Biochemist: The target's only tryptophan sits in a loop at the binding site, near a second loop rich in lysine and the strands of a sheet. The protein is an Arm DNA-binding domain-containing protein from Bacteroides, possibly just one domain of it.

The target sequence is MARKSFSVLFFIKKGKLLKNGEAPVCMRITVNGCMVDISIKRSCSVNLWNQAKENSKGKDRMSVELNHYIEITRSRIHQIYRELETSDKVITVDLVRKLYYGVDEDNKTLLQVFREHNEQIRKLIGKDFVSKTCNGMEPLPDI

The starting minibinder, 79 residues long, is SEIEEIERQMEELFKETTGEGIAKMVALYKLAEKYKKSGDYKKAKAIRKQIDKIKKEFDKIDDRLQELAFRRKELLRQQ

A model of the two together, with the target as the first chain:
């Protein structure tokens, strides 16, 4: 089997059931037969989880927000994988996980601080602080 | 079909860990908190051990469910 394989599966962990009857939502990323499980830092009522659709069957605001977040996260993982496919790097689950955690944690924190600093700097000087998009991707702060 | 059989097994496993089993876990959590607030730490600890046993059973069912869900997804991709 020489073909690359890639899959993302969303599920809940009922073995980690919270006191309010919700279970953590996780994703399983599989690359070439290796897998990692990652919490997406959200929970869902067990009664509402639809494993076949990999989302909540609820129609309440929280379920709609959760389902939207799941699709955003799925798109981010697929985008990470696609970008790695166009590089010369060997694609592993660990690399995908690192890029996901880097974008999720650092991007959120750095983007918030960076945006505040950029607003003040832009009033005084140009916009060279924010890196340009090189490949049509949304720019991320450079270190 | 293989997909239909997998879906049937997933449904059975889901039924084992939803409804009454979840309600029991939530009730045990509430009971343990009640004893903790009243200072009966021995009873609270005993109930938490009971919770841990149920969580281990849920872990086994979760593992099987994720295996089936992954297999189902792989088969659908091959179509």
């Amino acid at each position: 089997m020489a073909r690359k394989s890639f899959s993302v599966l969303f599920f809940i962990k009922k073995g980690k059931l919270l006191k309010n009857g919700e279970a953590p939502v996780c994703m399983r990323i599989t690359v070439n037969g290796c897998m990692v499980d990652i919490s997406i830092k959200r929970s869902c009522s067990v009664n509402l989880w639809n494993q076949a659709k990999e989302n909540s069957k609820g129609k309440d605001r929280m379920s709609v927000e959760l389902n939207h977040y799941i699709e955003i996260t799925r798109s981010r993982i697929h985008q990470i994988y696609r970008e790695l496919e166009t590089s010369d790097k060997v694609i592993t689950v660990d690399l995908v996980r690192k890029l996901y955690y880097g974008v999720d944690e650092d991007n959120k924190t750095l983007l918030q601080v960076f945006r505040e600093h950029n607003e003040q700097i832009r009033k005084l000087i140009g916009k060279d602080f924010v890196s340009k998009t090189c490949n049509g991707m949304e720019p991320l702060p450079d270190i | 079909s293989e997909i239909e059989e997998i879906e049937r097994q997933m449904e059975e496993l889901f039924k084992e860990t939803t409804g009454e089993g979840i309600a029991k876990m939530v009730a045990l959590y509430k009971l343990a908190e009640k004893y903790k607030k009243s200072g009966d730490y021995k009873k609270a600890k005993a109930i938490r051990k009971q919770i841990d046993k149920i969580k281990k059973e849920f872990d086994k069912i979760d593992d099987r469910l994720q295996e089936l869900a992954f297999r189902r997804k792989e088969l659908l991709r091959q179509q």

Structural biologist: Every structure and binding effect here is computed, and none is measured. The binder's first two helices meet the target's loops, while helix 3 runs from the lysine-rich loop across the sheet.

Biochemist: What does R72H do in the binder's helix 3?

Structural biologist: It is predicted to leave binding about the same, so it is not kept. The arginine rests against target A52 and hydrogen bonds to its backbone, whereas the histidine makes no lasting contact. That hydrogen bond seems dispensable.

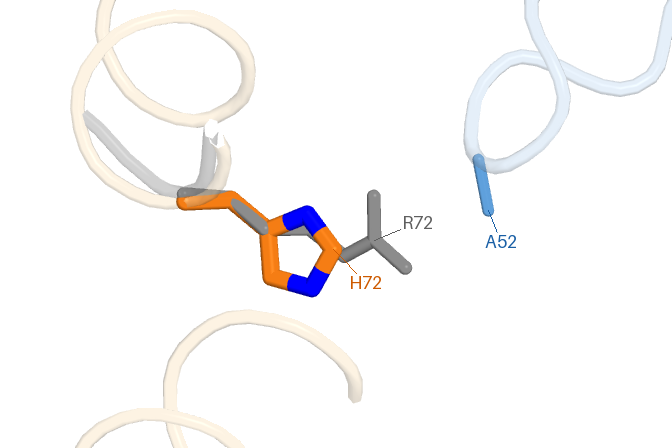
R72H beside target A52, with the old side chain gray, the new one orange and target residues blue. Throughout, dashed lines are the polar contacts of just the one model drawn; the discussion ignores those that don't recur across predictions.

Biochemist: And F58M, earlier in that helix?

Structural biologist: This design is predicted to bind far worse. Both side chains lie against target K14, but binder D62 stops packing against target K13. A rigid ring may support the lysine-rich loop better than a flexible methionine.

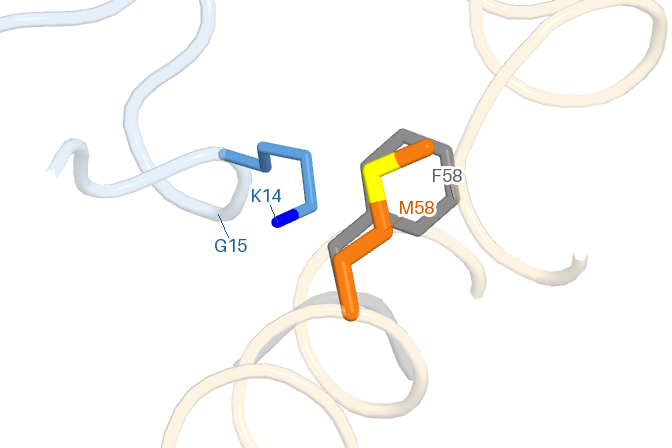
F58M with target K14 and G15.

Biochemist: What about K73M, near the end of helix 3?

Structural biologist: It is expected to hurt badly. The lysine hydrogen bonds to the backbone of target V8 and forms a salt bridge with target E54, despite the like charge of target R74 nearby. Methionine has similar reach but no charged amino group, and the complex can no longer be modelled with confidence.

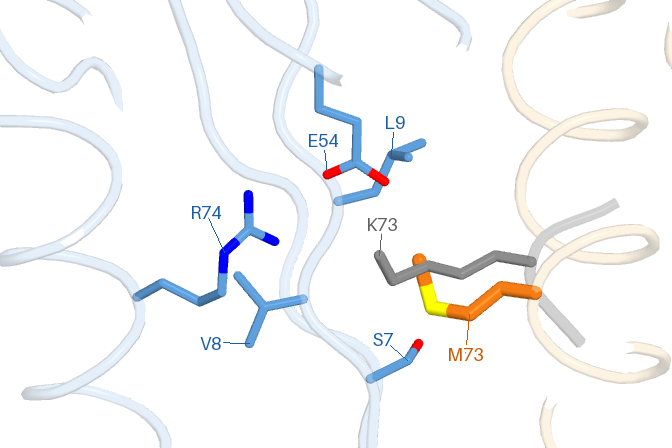
K73M with target S7, V8, L9, E54 and R74.

Biochemist: How does R48Q/K55R fare, both in helix 3?

Structural biologist: It is predicted to improve binding and becomes the best design so far. Binder position 48 has no steady contact either way. K55 lies against target G15, while R55 only grazes target G15 and L17. These contacts don't explain the gain, and neither replacement can be credited alone.

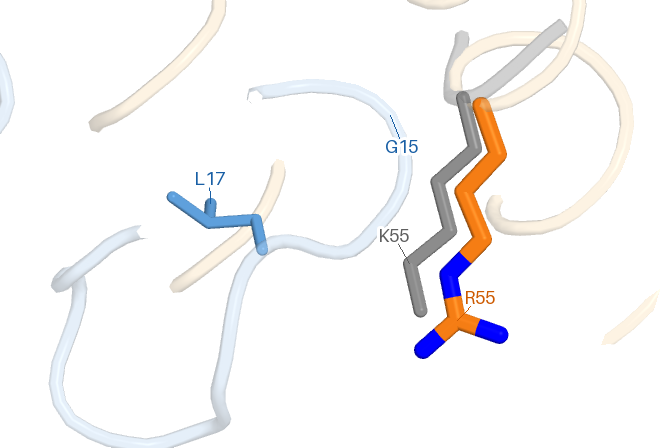
K55R with target G15 and L17.

Biochemist: On that background, what about I22L/Q66G, in helices 2 and 3?

Structural biologist: The pair is predicted to destabilize the complex severely. Binder I22 normally nestles against target L17 and V46, and Q66 lies on target F11 and R28, hydrogen bonding to the arginine. The variant has no reliable placement. Glycine removes a side chain and tends to loosen helices, though leucine's different branching could also contribute.

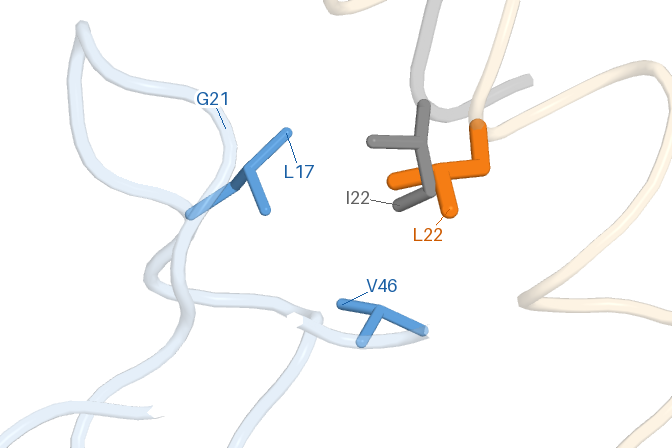
I22L with target L17, G21 and V46.

Biochemist: Back at binder position 73, what does K73V do?

Structural biologist: By the score, it is far inferior to the best design so far. Valine merely brushes target S7, with no bonds to V8 or E54. Binder A69 and R72 also lose their packing on target Q51 and A52, suggesting that the lysine anchors this end of the helix.

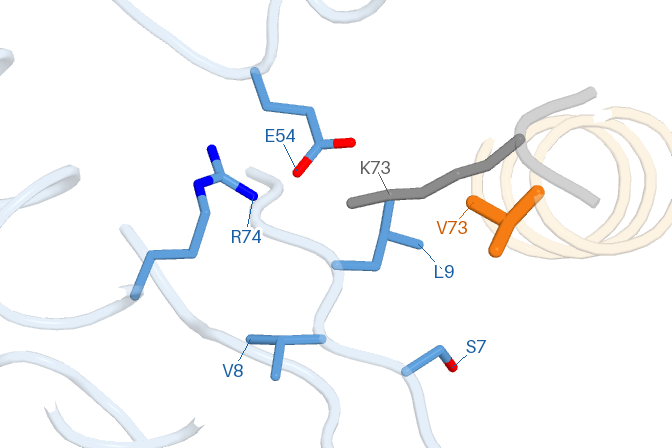
K73V with target S7, V8, L9, E54 and R74.

Biochemist: And R55Q/F58Q, a turn apart in helix 3?

Structural biologist: Binding is predicted to be much worse. The design gives up the arginine's light touch on target G15 and L17 and the ring against target K14, and its position becomes uncertain. Losing the ring could be enough, given F58M, but the replacements aren't separated here.

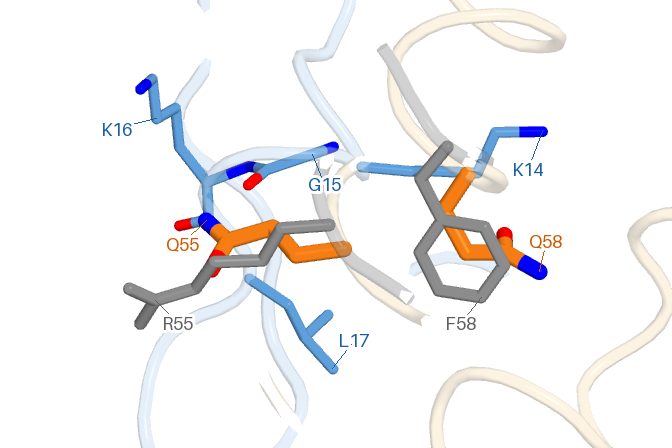
R55Q/F58Q laid onto the earlier design's pose, with target K14, G15, K16 and L17.

Biochemist: What happens with Q66D/R72L, further along?

Structural biologist: It is predicted to impair binding greatly. No trustworthy arrangement replaces the contacts of Q66 with target F11 and R28, or of R72 with target A52. Aspartate's charge should suit R28, but it may be too short and is a poor helix former. The leucine may share the blame.

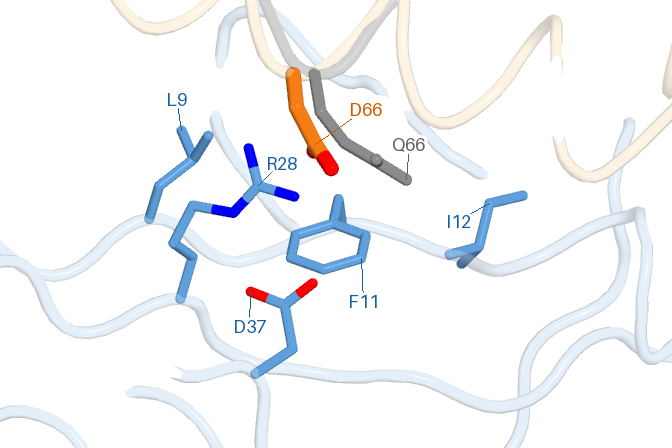
Q66D laid onto the earlier design's pose, with target L9, F11, R28 and D37.

Biochemist: How about F70M/K73I, where helix 3 crosses the sheet?

Structural biologist: The combination is expected to hurt. Binder F70 only skims target S7, L9 and T30, whereas methionine settles on L9 and R28. I73 also meets target L9, and binder T17 gains a hydrogen bond to target K14. But the lysine's bonds are gone, as is the packing on target Q51 and A52. Added hydrophobic contact apparently cannot make up for them.

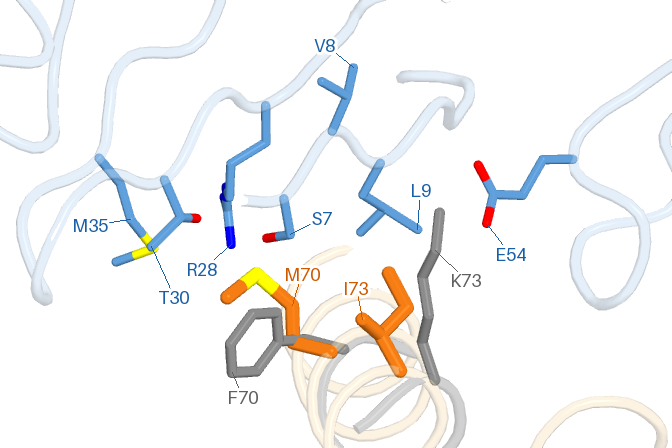
F70M/K73I with target S7, V8, L9, R28, T30 and E54.

Biochemist: And V26I/F58W/Q66L/K73I, spanning helices 2 and 3?

Structural biologist: That design is far inferior by the score. Binder position 26 hardly reaches target K19 and G21 either way, and W58 adds target L17 to its contact with K14. L66 keeps target F11 but loses R28, I73 trades the lysine's bonds for packing on target L9, and binder A69 leaves target Q51. The lost polar contacts are plausible causes, though none is isolated.

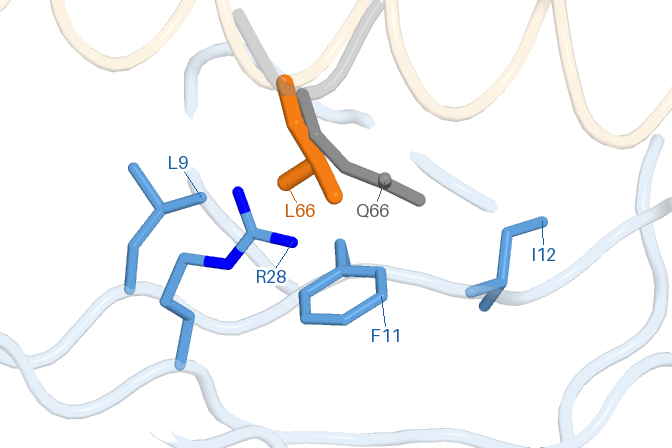
Q66L with target L9, F11, I12 and R28.

Biochemist: What does Q66E do in helix 3?

Structural biologist: It is predicted to stabilize the complex, and it carries forward in the best design so far. Glutamate keeps glutamine's length and its packing on target F11, while forming salt bridges with target K13 and R28. Those attractions presumably outweigh repulsion from target D37.

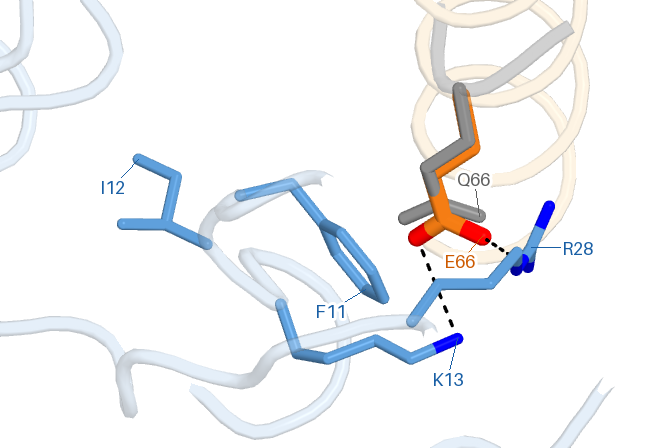
Q66E with target F11, I12, K13 and R28.

Biochemist: What about T17W/F70I/R72M/R77S, in helices 1 and 3?

Structural biologist: It is predicted to bind much worse, and the binder adopts a different pose. Previously, binder T17, F70 and R72 meet target K14, T30 and A52, respectively. Now W17 meets target R76, M72 meets target M62, and I70 has no steady partner; position 77 has none in either design. Tryptophan may be too bulky beside K14, but the shift could have several causes.

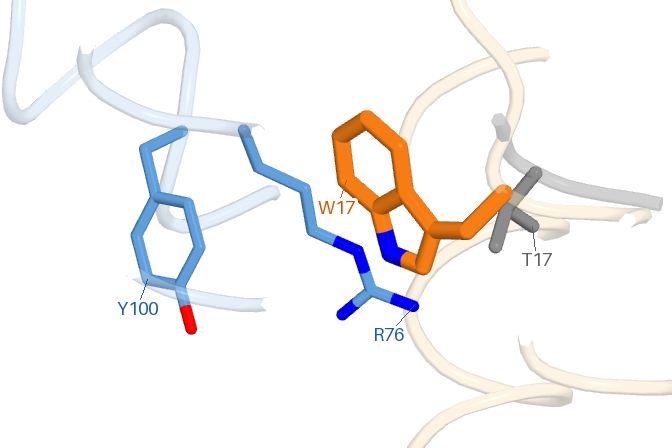
T17W with the old binder laid onto the new pose, alongside target R76 and Y100.

Biochemist: And M10I/F14E/Y29L/R72H, across all three helices?

Structural biologist: This one is predicted to bind better and takes over as the best design so far. In helix 1, I10 keeps methionine's contact with target Q51. F14 lies on Q51 and the target's tryptophan, W49, whereas E14 hydrogen bonds to the Q51 backbone. In helix 2, L29 retains packing on target L18 and K19 but loses tyrosine's contact with L17, including a backbone hydrogen bond. H72 stays against target A52.

Biochemist: Does anything change around them?

Structural biologist: Binder R55 now hydrogen bonds to the backbone of target G15 and L17, and binder E33 packs against target K19, while binder F70 leaves target T30. The smaller leucine may let the loop settle closer, but the gain belongs to the whole set.

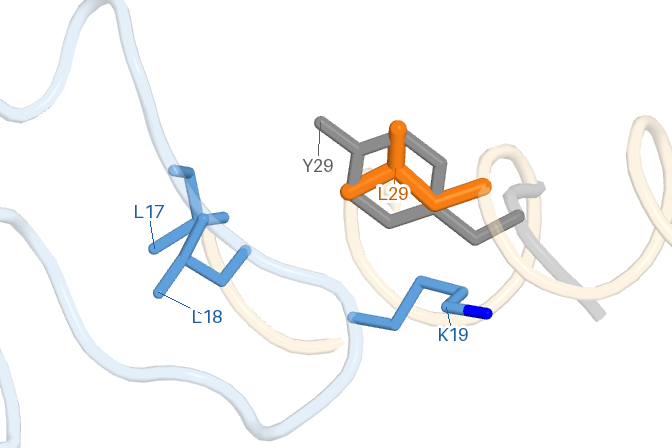
Y29L with target L17, L18 and K19.

Biochemist: From there, what does I22T/A69G do, in helices 2 and 3?

Structural biologist: It is about level by the score and is not adopted. T22 keeps target L17 but loses V46, which binder T18 picks up, perhaps in compensation. A69 fits against target L9 and Q51, while glycine scarcely touches L9. Smaller side chains seem tolerable in this combination.

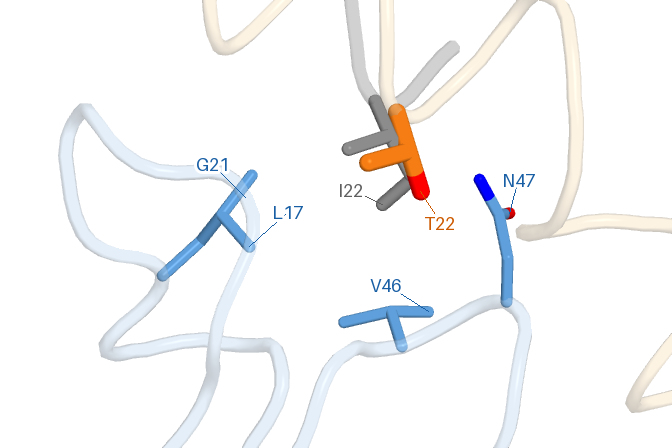
I22T with target L17, G21, V46 and N47.

Biochemist: And I22T/E33D, both in helix 2?

Structural biologist: Predicted binding hardly changes, so the best design so far stands. Threonine again holds target L17 without V46, and aspartate preserves glutamate's packing and salt bridge with target K19. The contact between binder position 22 and V46 looks optional.

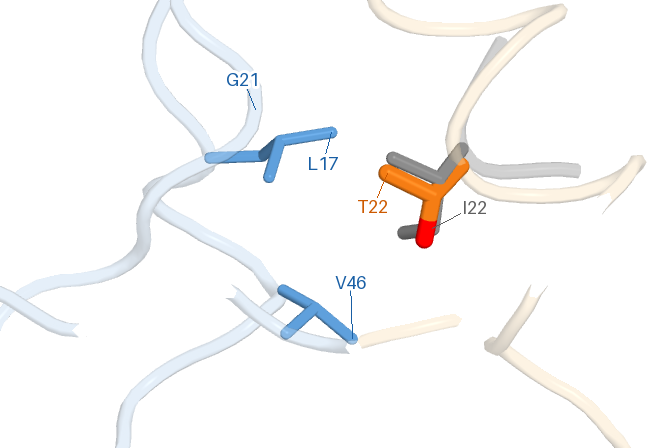
I22T with target L17, G21 and V46.

Biochemist: What about A69K in helix 3?

Structural biologist: The replacement is predicted to destabilize the complex substantially. Lysine keeps target L9 but loses Q51. Binder I10 and E14 also lose Q51, and H72 loses target A52. New contacts, from binder T17 to target K14 and binder F70 to target T30, don't compensate. A long side chain probably pushes the Q51 loop away where alanine or glycine fits.

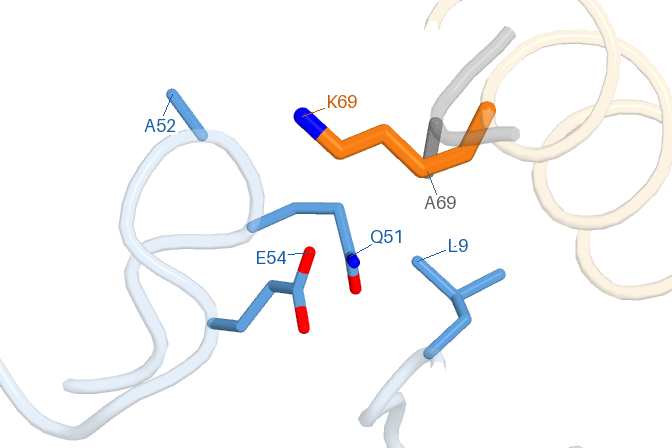
A69K with target L9, Q51, A52 and E54.

Biochemist: And F70M by itself, next door?

Structural biologist: It is expected neither to help nor to hurt appreciably, and is set aside. Methionine again packs on target L9 and R28, where phenylalanine only skims the sheet. This points to K73I as the liability in the earlier pair, although the background differs.

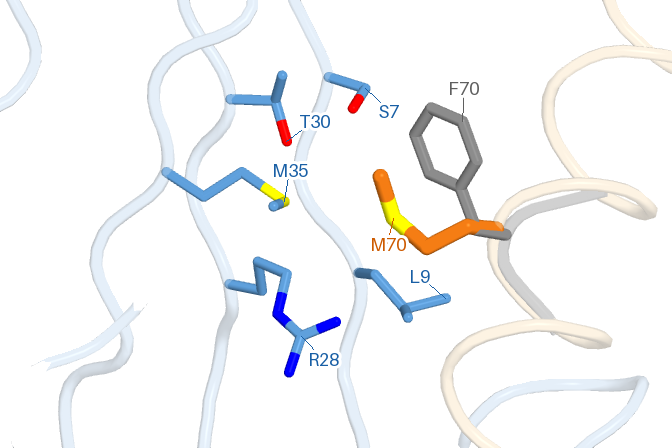
F70M with target S7, L9, R28, T30 and M35.

Biochemist: What does E33D do alone in helix 2?

Structural biologist: It is predicted to bind about equally well and is not kept. The shorter acid still packs against target K19 and forms the salt bridge, and binder L29 gains contact with target L17. A flexible lysine can presumably reach either acid.

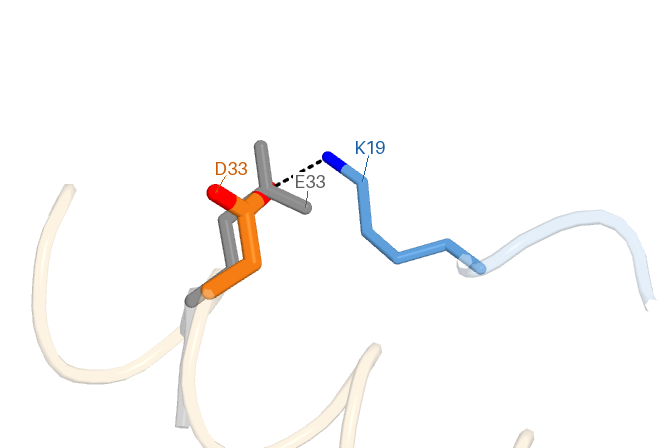
E33D with target K19.

Biochemist: How about D62L, midway along helix 3?

Structural biologist: It is predicted to impair binding severely. The aspartate packs against target K13 and K14, hydrogen bonds to the backbone of K14 and G15, and forms a salt bridge with K14. Leucine can supply none of those polar bonds, which probably explains why no confident complex emerges.

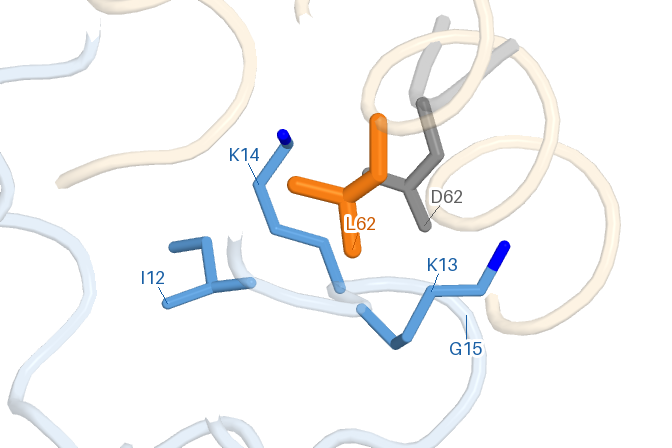
D62L laid onto the earlier design's pose, with target I12, K13, K14 and G15.

Biochemist: Which design comes out best overall?

Structural biologist: The one carrying M10I/F14E/Y29L/R48Q/K55R/Q66E/R72H. It is predicted to bind far better than the start, with a confidently modelled interface.

Its sequence is SEIEEIERQIEELEKETTGEGIAKMVALLKLAEKYKKSGDYKKAKAIQKQIDKIRKEFDKIDDRLEELAFRHKELLRQQ

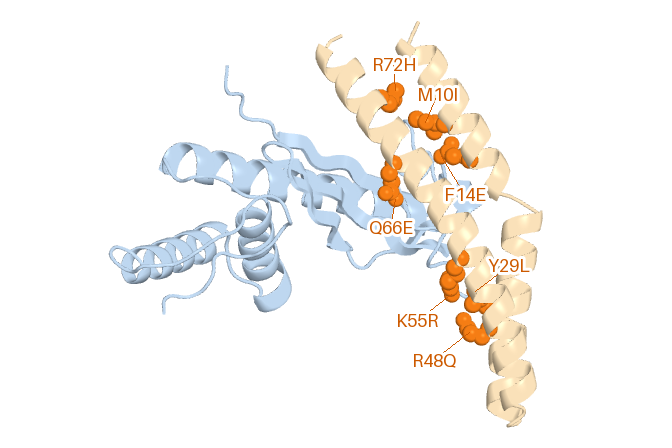
The whole final complex, with the target pale blue, the binder pale orange and side chains that differ from the start as orange spheres.

Biochemist: So what does this target want from a binder?

Structural biologist: The predictions favor well-placed charges along helix 3: aspartate at 62 for target K14 and the loop backbone, glutamate at 66 for target K13 and R28, and lysine at 73 for target V8 and E54. They also favor phenylalanine at 58 against target K14 and a small residue at 69. Binder I10, E14, L29 and R55 suit the target's loops, though their support comes only from combined replacements.

There is more latitude at binder position 22 for isoleucine or threonine, at 33 for either acid, at 70 for phenylalanine or methionine, and at 72 for arginine or histidine. The predictions argue against hydrophobic replacements at 62 or 73, methionine at 58, a long side chain such as lysine at 69, and, less certainly, a shortened or nonpolar residue at 66.